The target is a translation elongation factor-like protein, or possibly one domain of it. The site considered here spans several strands and their connecting loops, mixing nonpolar side chains with charged and polar ones.

Target sequence: MAGDITHYFPKVKAAVFKCRVPLAIGDAVWVKGRNTDFRQTVGSMQIDRRPIERAVKGQEIGLEVFKDVHEGDGIYLAKT

The binder was an antibody Fv, with residues numbered sequentially along VH and VL rather than by an antibody convention.

Starting design: VH: EVKLLESGPGLVQPSQTLSLTCTVSGFSLTTYSVSWVRQPPGKGLEWIAAISFAGEKYYNSALKSRLSINRDTSKSQVFLKMNSLQTEDTAIYFCTRNEMGFNPAYWGPGTMVTVSS VL: DIQMTQSPPSLSASLGDKVTITCQASQDIEDLLAWYQQKPGKAPRQLIRYASILALGTPSRFSGSGSGRDFSFSISNVASEDIASYYCLQFYDLPTFGAGTKLEIK

Structure prediction before any mutation:
């Protein structure tokens, strides 16, 4: 598990979570919850509204998602 | 290094269809969204279309009926078509890479399109 | 659609002045606003995003503030290289630009 979504900004489609594993642009992720099930590539990530290309364990980041998500939805690495 | 380069026909006649290509490098179209923005000579900027990193398409509401945006991710190209051209469509057309949301952060140099008889 | 009312349409300043440009949104847009500089004959350059956050490479004499519906952009210590048109852009919904402000140095 890469993280649990703690907040969602719907206008820019930014999902906020604390990383449990490193993430980088290009990684494949799976977003899953009660009414959420989709896969995407990691693209835009931000810390404090500033772009980053890599996140490490323990960082709270905003990840751009292409579908709406909810607090409590999980994010998982889809492959290594 | 992020780069965007627009190409187009230069001069077109009214009622014809405009076809523009944006060729990008330094990023993948599957990770960042791209917008088109135009600027008539001596006038302001107008956002006209975008395609998201997931391939979702968005259009300026006033122009939507005449616009079509597409992409070929394997060629790193974004395409814009505009039907039923009129002289007021004369403008410099820019493609842009957005940051989170549709906020243009990187811009191409633009390509001039003149619609004239 | 969200309308952005930008003022003034043009502005004349002396070197070293502080100038301020405003944008008003037709509805609450939170802080989802960016500012752009366009020098004559060039593509626009993003200076500020999220109303107040400087984009990479933006000089610190540029600043932005505001949230909701009222936003301002300031240049302190205006220099000759600041001759340009300036635009706000909301990205709360389908993006719309303000009409622009042309800055000249007298």
């Amino acid at each position: 598990m890469a993280g649990d979504i703690t907040h969602y900004f719907p206008k820019v489609k930014a999902a906020v979570f604390k990383c449990r594993v490193p993430l980088a642009i290009g990684d494949a992720v799976w977003v899953k919850g009660r009414n959420t099930d989709f896969r995407q590539t990691v693209g835009s990530m931000q810390i404090d509204r500033r772009p980053i290309e890599r996140a490490v364990k323990g960082q709270e980041i905003g990840l751009e998602v292409f579908k709406d998500v909810h607090e409590g939805d999980g994010i998982y690495l889809a492959k290594t | 290094e992020v780069k965007l380069l627009e190409s187009g026909p230069g001069l077109v006649q009214p009622s014809q269809t405009l076809s523009l290509t944006c060729t990008v490098s330094g990023f993948s179209l599957t990770t960042y969204s791209v917008s088109w923005v135009r600027q008539p000579p001596g006038k302001g900027l107008e956002w006209i279309a975008a395609i998201s990193f997931a391939g979702e398409k968005y259009y300026n509401s006033a122009l939507k009926s005449r616009l079509s945006i597409n992409r070929d991710t394997s060629k790193s190209q974004v395409f814009l078509k505009m039907n039923s051209l009129q002289t007021e469509d004369t403008a410099i057309y820019f493609c842009t890479r957005n940051e989170m949301g549709f906020n243009p952060a990187y811009w191409g140099p633009g390509t001039m399109v003149t619609v004239s008889s | 659609d969200i309308q952005m009312t930008q003022s003034p349409p043009s502005l004349s300043a002396s070197l070293g002045d502080k100038v301020t440009i405003t944008c008003q949104a037709s509805q609450d847009i939170e802080d989802l606003l960016a500012w752009y500089q366009q020098k004559p004959g060039k593509a626009p350059r993003q200076l500020i995003r999220y109303a107040s956050i400087l984009a990479l490479g933006t000089p610190s004499r540029f600043s932005g503030s505001g949230s909701g519906r009222d936003f301002s952009f300031s240049i302190s210590n205006v220099a000759s290289e600041d001759i340009a048109s300036y635009y706000c852009l909301q990205f709360y919904d389908l993006p719309t630009f303000g009409a622009g402000t042309k800055l000249e140095i007298k």

All structures and binding effects described here were computed, and none was measured. In the starting model, VH M100 of CDR-H3 lay at the center of the interface, against target V12, A14, S44 to Q46, L63 and E64. CDR-H1 covered target I25, CDR-H2 met target F66, and VL reached target K11, V12, Q46, R49 and R50. Each trial was built on and compared with the best design so far, called the reference.

Trial 1 combined VL D31Q in CDR-L1 with VL Y50T in CDR-L2, and was strongly disfavored by the calculation. VL D31 had formed a salt bridge with target R49, while VL Y50 lay against that arginine and hydrogen-bonded to target Q46. Glutamine lacks the charge and threonine the ring and reach, so either loss could have mattered. The variant could not be placed reliably on the target.

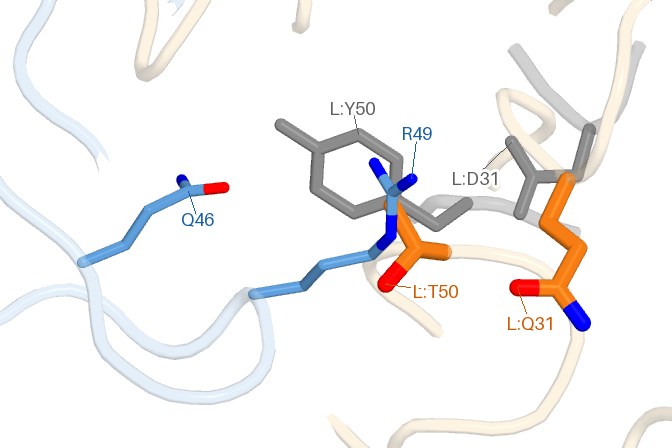
VL D31Q and Y50T near target Q46 and R49, with old side chains gray, new ones orange and target residues blue. Each close-up shows one of several predicted models, with close polar atoms joined by dashes; the text follows the consensus of the predictions, so the two can differ.

In trial 2, VH A54I in CDR-H2 ranked worse. Isoleucine touched target F66 just as alanine had, but VH T31 lost target I25 and G43, with VH Y32 picking up the latter. The branched side chain may have shifted the neighboring loop without finding a new partner.

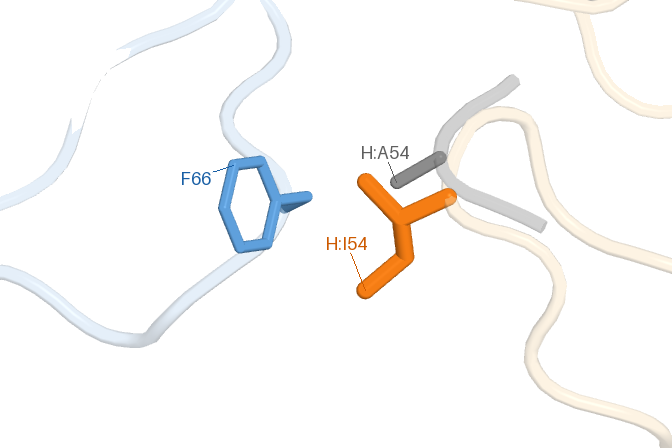
VH A54I beside target F66.

Trial 3 paired VH T31I in CDR-H1 with the framework change VL R49Y, and predicted affinity was lower. Isoleucine kept threonine's contacts with target I25, T41 and G43. VL R49 had only grazed the target, whereas the tyrosine hydrogen-bonded to the backbone of target R49. Meanwhile VH F53 lost target Q40. The new bond was evidently not enough, although neither change could be blamed individually.

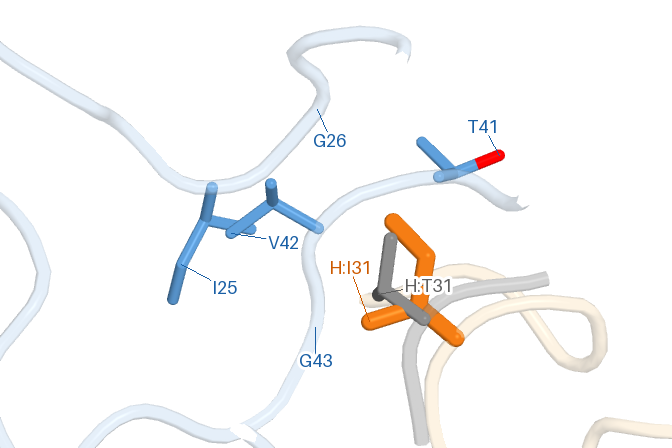
VH T31I with target I25, G26, T41, V42 and G43.

VL D31Y and VL Y50Q, in trial 4, were predicted to be severely damaging. No dependable binding arrangement emerged. Tyrosine could not replace the salt bridge to target R49, and glutamine, though able to hydrogen-bond, offered no aromatic face to that arginine.

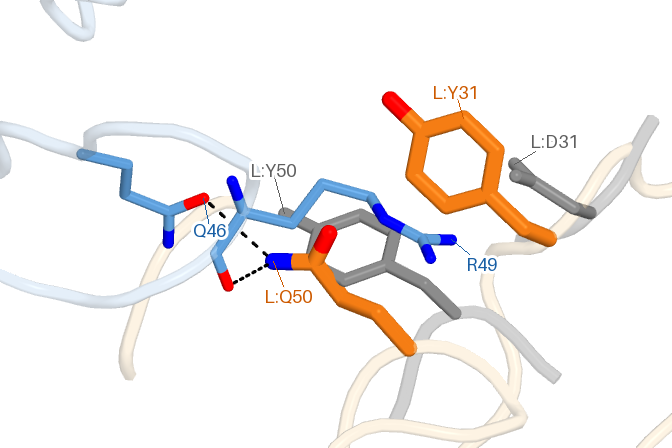
VL D31Y and Y50Q near target Q46 and R49.

Trial 5 made the single change VH T31D, which was far inferior by the score and left the complex poorly defined. Threonine had rested against target I25, T41 and G43, an uncharged patch. A carboxylate there would probably have shed water without gaining a compensating positive partner.

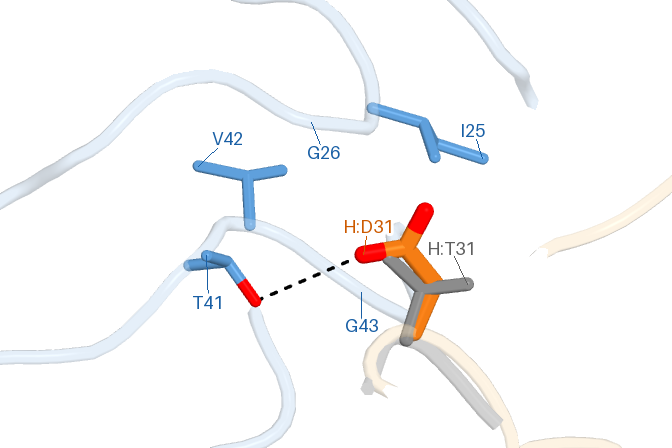
VH T31D with target I25, G26, T41, V42 and G43.

With VL D31K and VL Y50L in trial 6, predicted affinity was much lower. The model gave no trustworthy contacts, but the chemistry suggested two problems. Lysine brought a positive charge toward target R49, and leucine could not hydrogen-bond to target Q46.

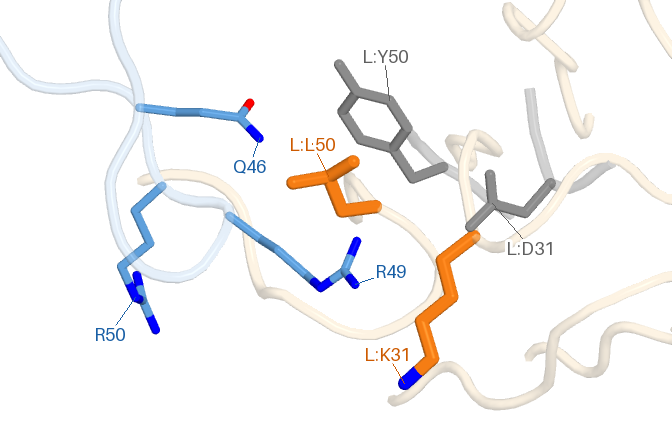
VL D31K and Y50L near target Q46, R49 and R50.

Trial 7, VL D31E with VL Y50E, ranked far worse. Both side chains were acidic, yet the Fv found no convincing position on the target. Negative charge near target R49 was therefore insufficient by itself. The shorter reach of aspartate, the tyrosine ring, or both may have been needed.

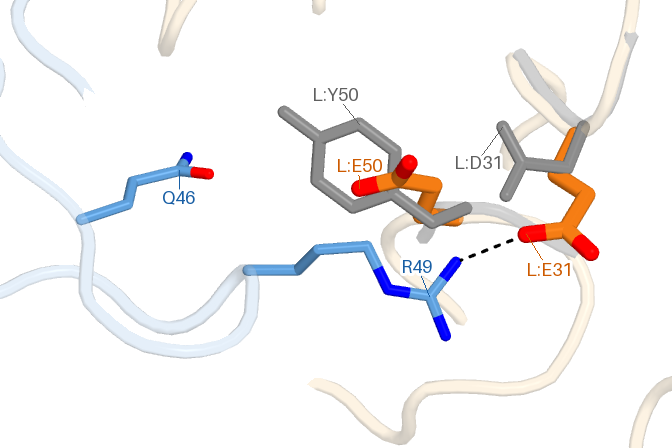
VL D31E and Y50E near target Q46 and R49.

In trial 8, the calculation heavily disfavored VH F53Y in CDR-H2. Phenylalanine had nestled among target Q40, E64, V65 and F66, and with one added hydroxyl the binding geometry became uncertain. The ring may have fitted too closely to accommodate an extra polar group.

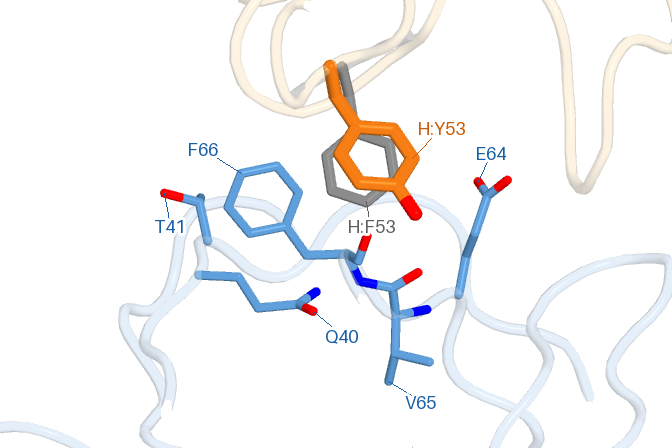
VH F53Y with target Q40, T41, E64, V65 and F66.

Trial 9 introduced VH E99D and VH M100F in CDR-H3, and the pair was inferior by the score. Phenylalanine retained methionine's contacts and added target G62, while VL R49 gained a hydrogen bond to the backbone of target R49. The shorter aspartate, however, only brushed target P51 and nearby residues, where glutamate had rested against the proline. That loosening might have outweighed the gains, but the two changes were not separated.

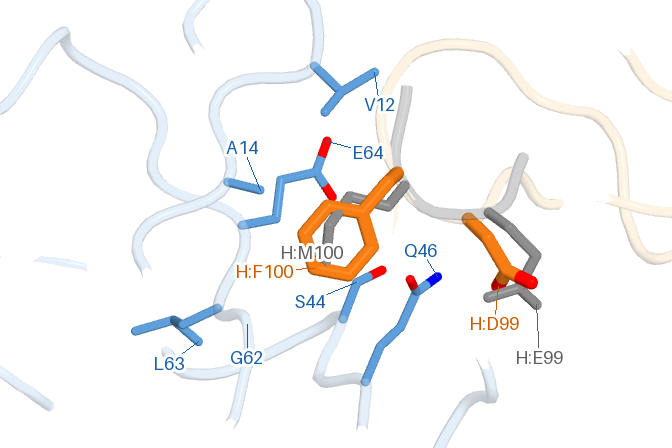
VH E99D and M100F with target V12, A14, S44, Q46, G62, L63 and E64.

VH Y32H in CDR-H1, trial 10, was predicted to be advantageous. Tyrosine had touched target I25 and S44, whereas histidine touched I25 and G43. The smaller ring may have fitted better against the glycine, whose lack of a side chain exposes the backbone. This design became the reference.

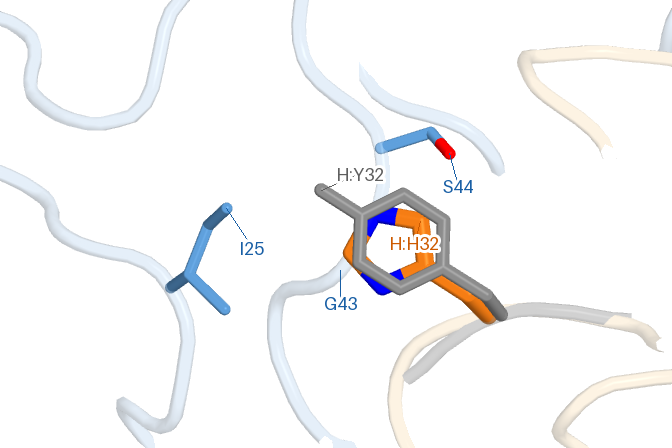
VH Y32H with target I25, G43 and S44.

Trial 11 joined VL I53F in CDR-L2 to VL Y92D in CDR-L3 and ranked worse. Isoleucine had contacted target R49 and R50, but phenylalanine kept only R49. Aspartate still touched target K11, without forming the salt bridge that their charges might suggest. VH H32 also lost target G43, so the changes appeared to give up contact for little return.

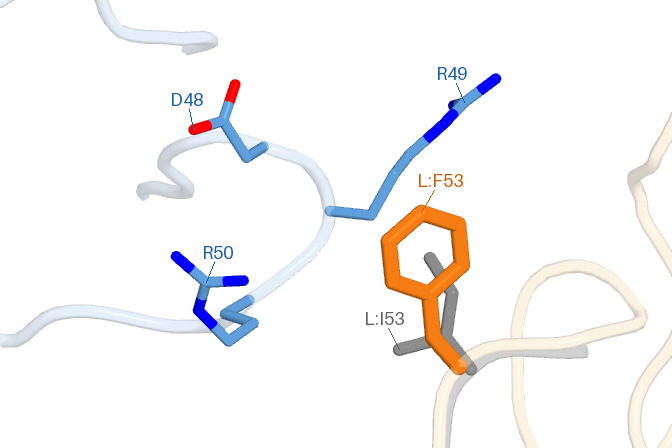
VL I53F with target D48, R49 and R50.

For VL Y50K alone, in trial 12, predicted affinity was far lower, and no reliable complex was obtained. Lysine removed the ring and hydroxyl that had engaged target R49 and Q46, and put a like charge near the arginine. Since VL D31 was intact, a change at position 50 was enough to disrupt the modelled interface.

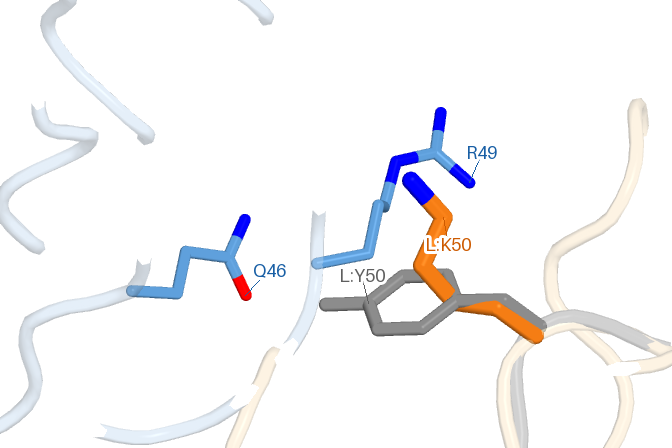
VL Y50K, laid onto the earlier design's pose, near target Q46 and R49.

Trial 13 combined VH S52M in CDR-H2 with VH P104L in CDR-H3, and the calculation favored it. Neither original residue had touched the target consistently. Methionine now just reached target E64, and leucine still made no lasting contact. Elsewhere, backbone hydrogen bonds appeared between VH E99 and target S44, and between VH G101 and target E64. Replacing the rigid proline may have let CDR-H3 settle, though methionine could also have contributed. Both changes passed into the reference.

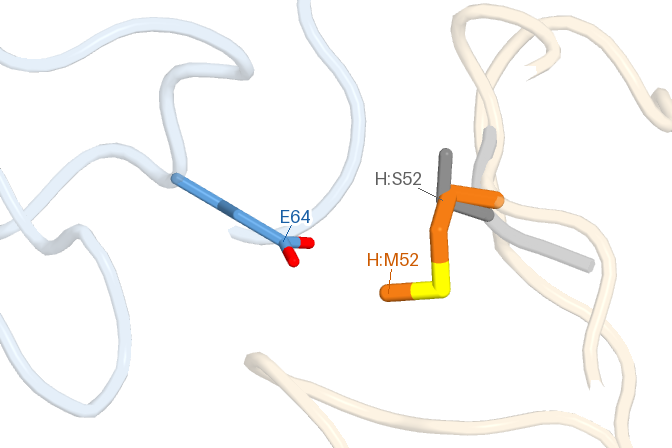
VH S52M beside target E64.

In trial 14, VH T31I with VL I53K was predicted to be highly damaging. Isoleucine preserved the contacts with target I25 and G43, but neighboring VH H32 lost both, and VH F53 lost target V65. Lysine stayed against target R49, a like charge, and lost R50. Crowding in CDR-H1 and repulsion at CDR-L2 were both plausible, and a new hydrogen bond from VL R49 to the target backbone did not offset the losses.

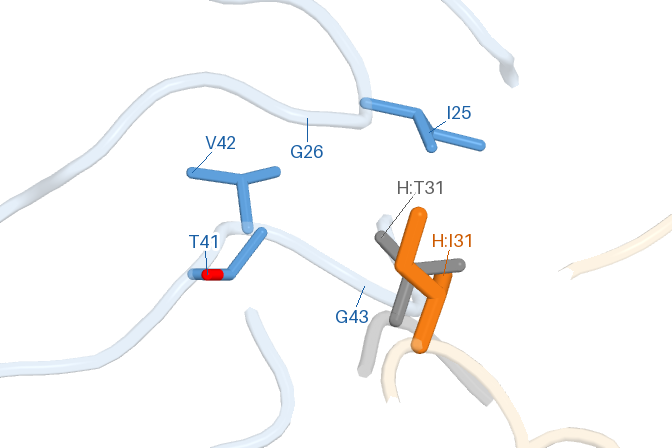
VH T31I with target I25, G26, T41, V42 and G43.

Trial 15, VH M100F with VH G101R, was superior by the score. Phenylalanine occupied methionine's place, added target G62 and made backbone hydrogen bonds to target S44 and E64. Arginine kept glycine's backbone bond to target E64 and extended over target V12 and K13, despite the lysine's like charge. VH T31 gained target V42, while VH E99 lost its bonds to target S44 and VH F53 lost target V65. Broader coverage probably outweighed these costs. Since M100F had also appeared in the unfavorable trial 9, the credit belonged to the pair, and both changes entered the reference.

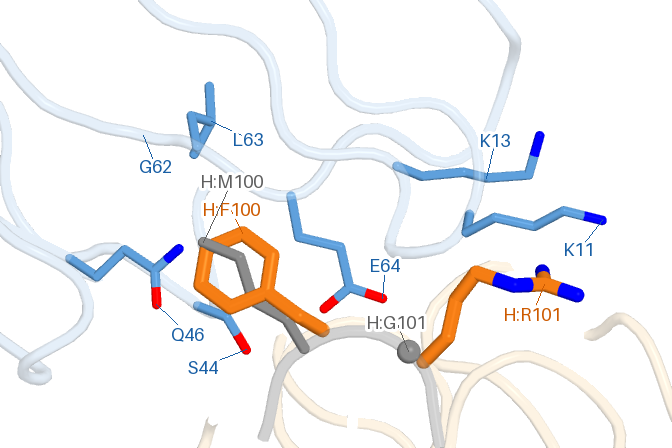
VH M100F and G101R with target K11, K13, S44, Q46, G62, L63 and E64.

Trial 16 combined the reversion VH R101G with VH L104F and ranked worse. Glycine retained the backbone bond to target E64 but gave up V12 and K13, and VH F100 lost its bond to target S44. VH F53 regained target V65 and VL R49 bonded to the target backbone, while position 104 still had no persistent contact. The result was consistent with a useful role for the arginine, although an indirect cost of L104F could not be excluded.

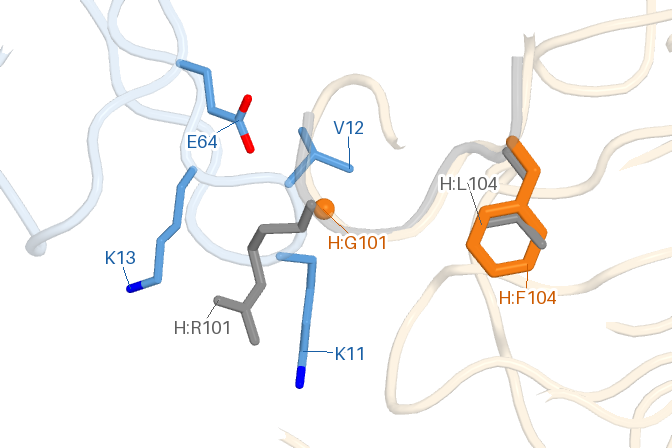
VH R101G and L104F with target K11, V12, K13 and E64.

The best design overall was that of trial 15, carrying VH Y32H, S52M, M100F, G101R and P104L with VL unchanged. It ranked far better than the start, and its interface was predicted with confidence.

Final design: VH: EVKLLESGPGLVQPSQTLSLTCTVSGFSLTTHSVSWVRQPPGKGLEWIAAIMFAGEKYYNSALKSRLSINRDTSKSQVFLKMNSLQTEDTAIYFCTRNEFRFNLAYWGPGTMVTVSS VL: DIQMTQSPPSLSASLGDKVTITCQASQDIEDLLAWYQQKPGKAPRQLIRYASILALGTPSRFSGSGSGRDFSFSISNVASEDIASYYCLQFYDLPTFGAGTKLEIK

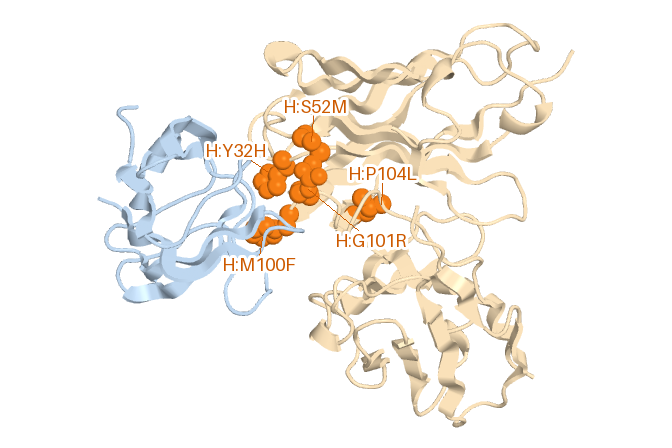
The final complex, with the target pale blue, the binder pale orange and side chains that differ from the start as orange spheres.

For this target, the predictions favored a large hydrophobic side chain at VH 100, with CDR-H3 backbone hydrogen bonds to target S44 and E64. Phenylalanine served best there alongside arginine at VH 101, which covered target V12 and K13, in a design that also held VH M52 and L104. Around target I25 they favored a small uncharged threonine at VH 31 and histidine at VH 32, and near target F66, phenylalanine at VH 53 with alanine at VH 54. Target Q46 and R49 were best met by VL Y50 and D31, an aromatic hydrogen-bonding residue and a short acid, although D31 was never changed alone. The predictions argued against an acid at VH 31, a hydroxyl on the VH 53 ring, branched bulk at VH 54, and lysine in the VL positions facing target R49.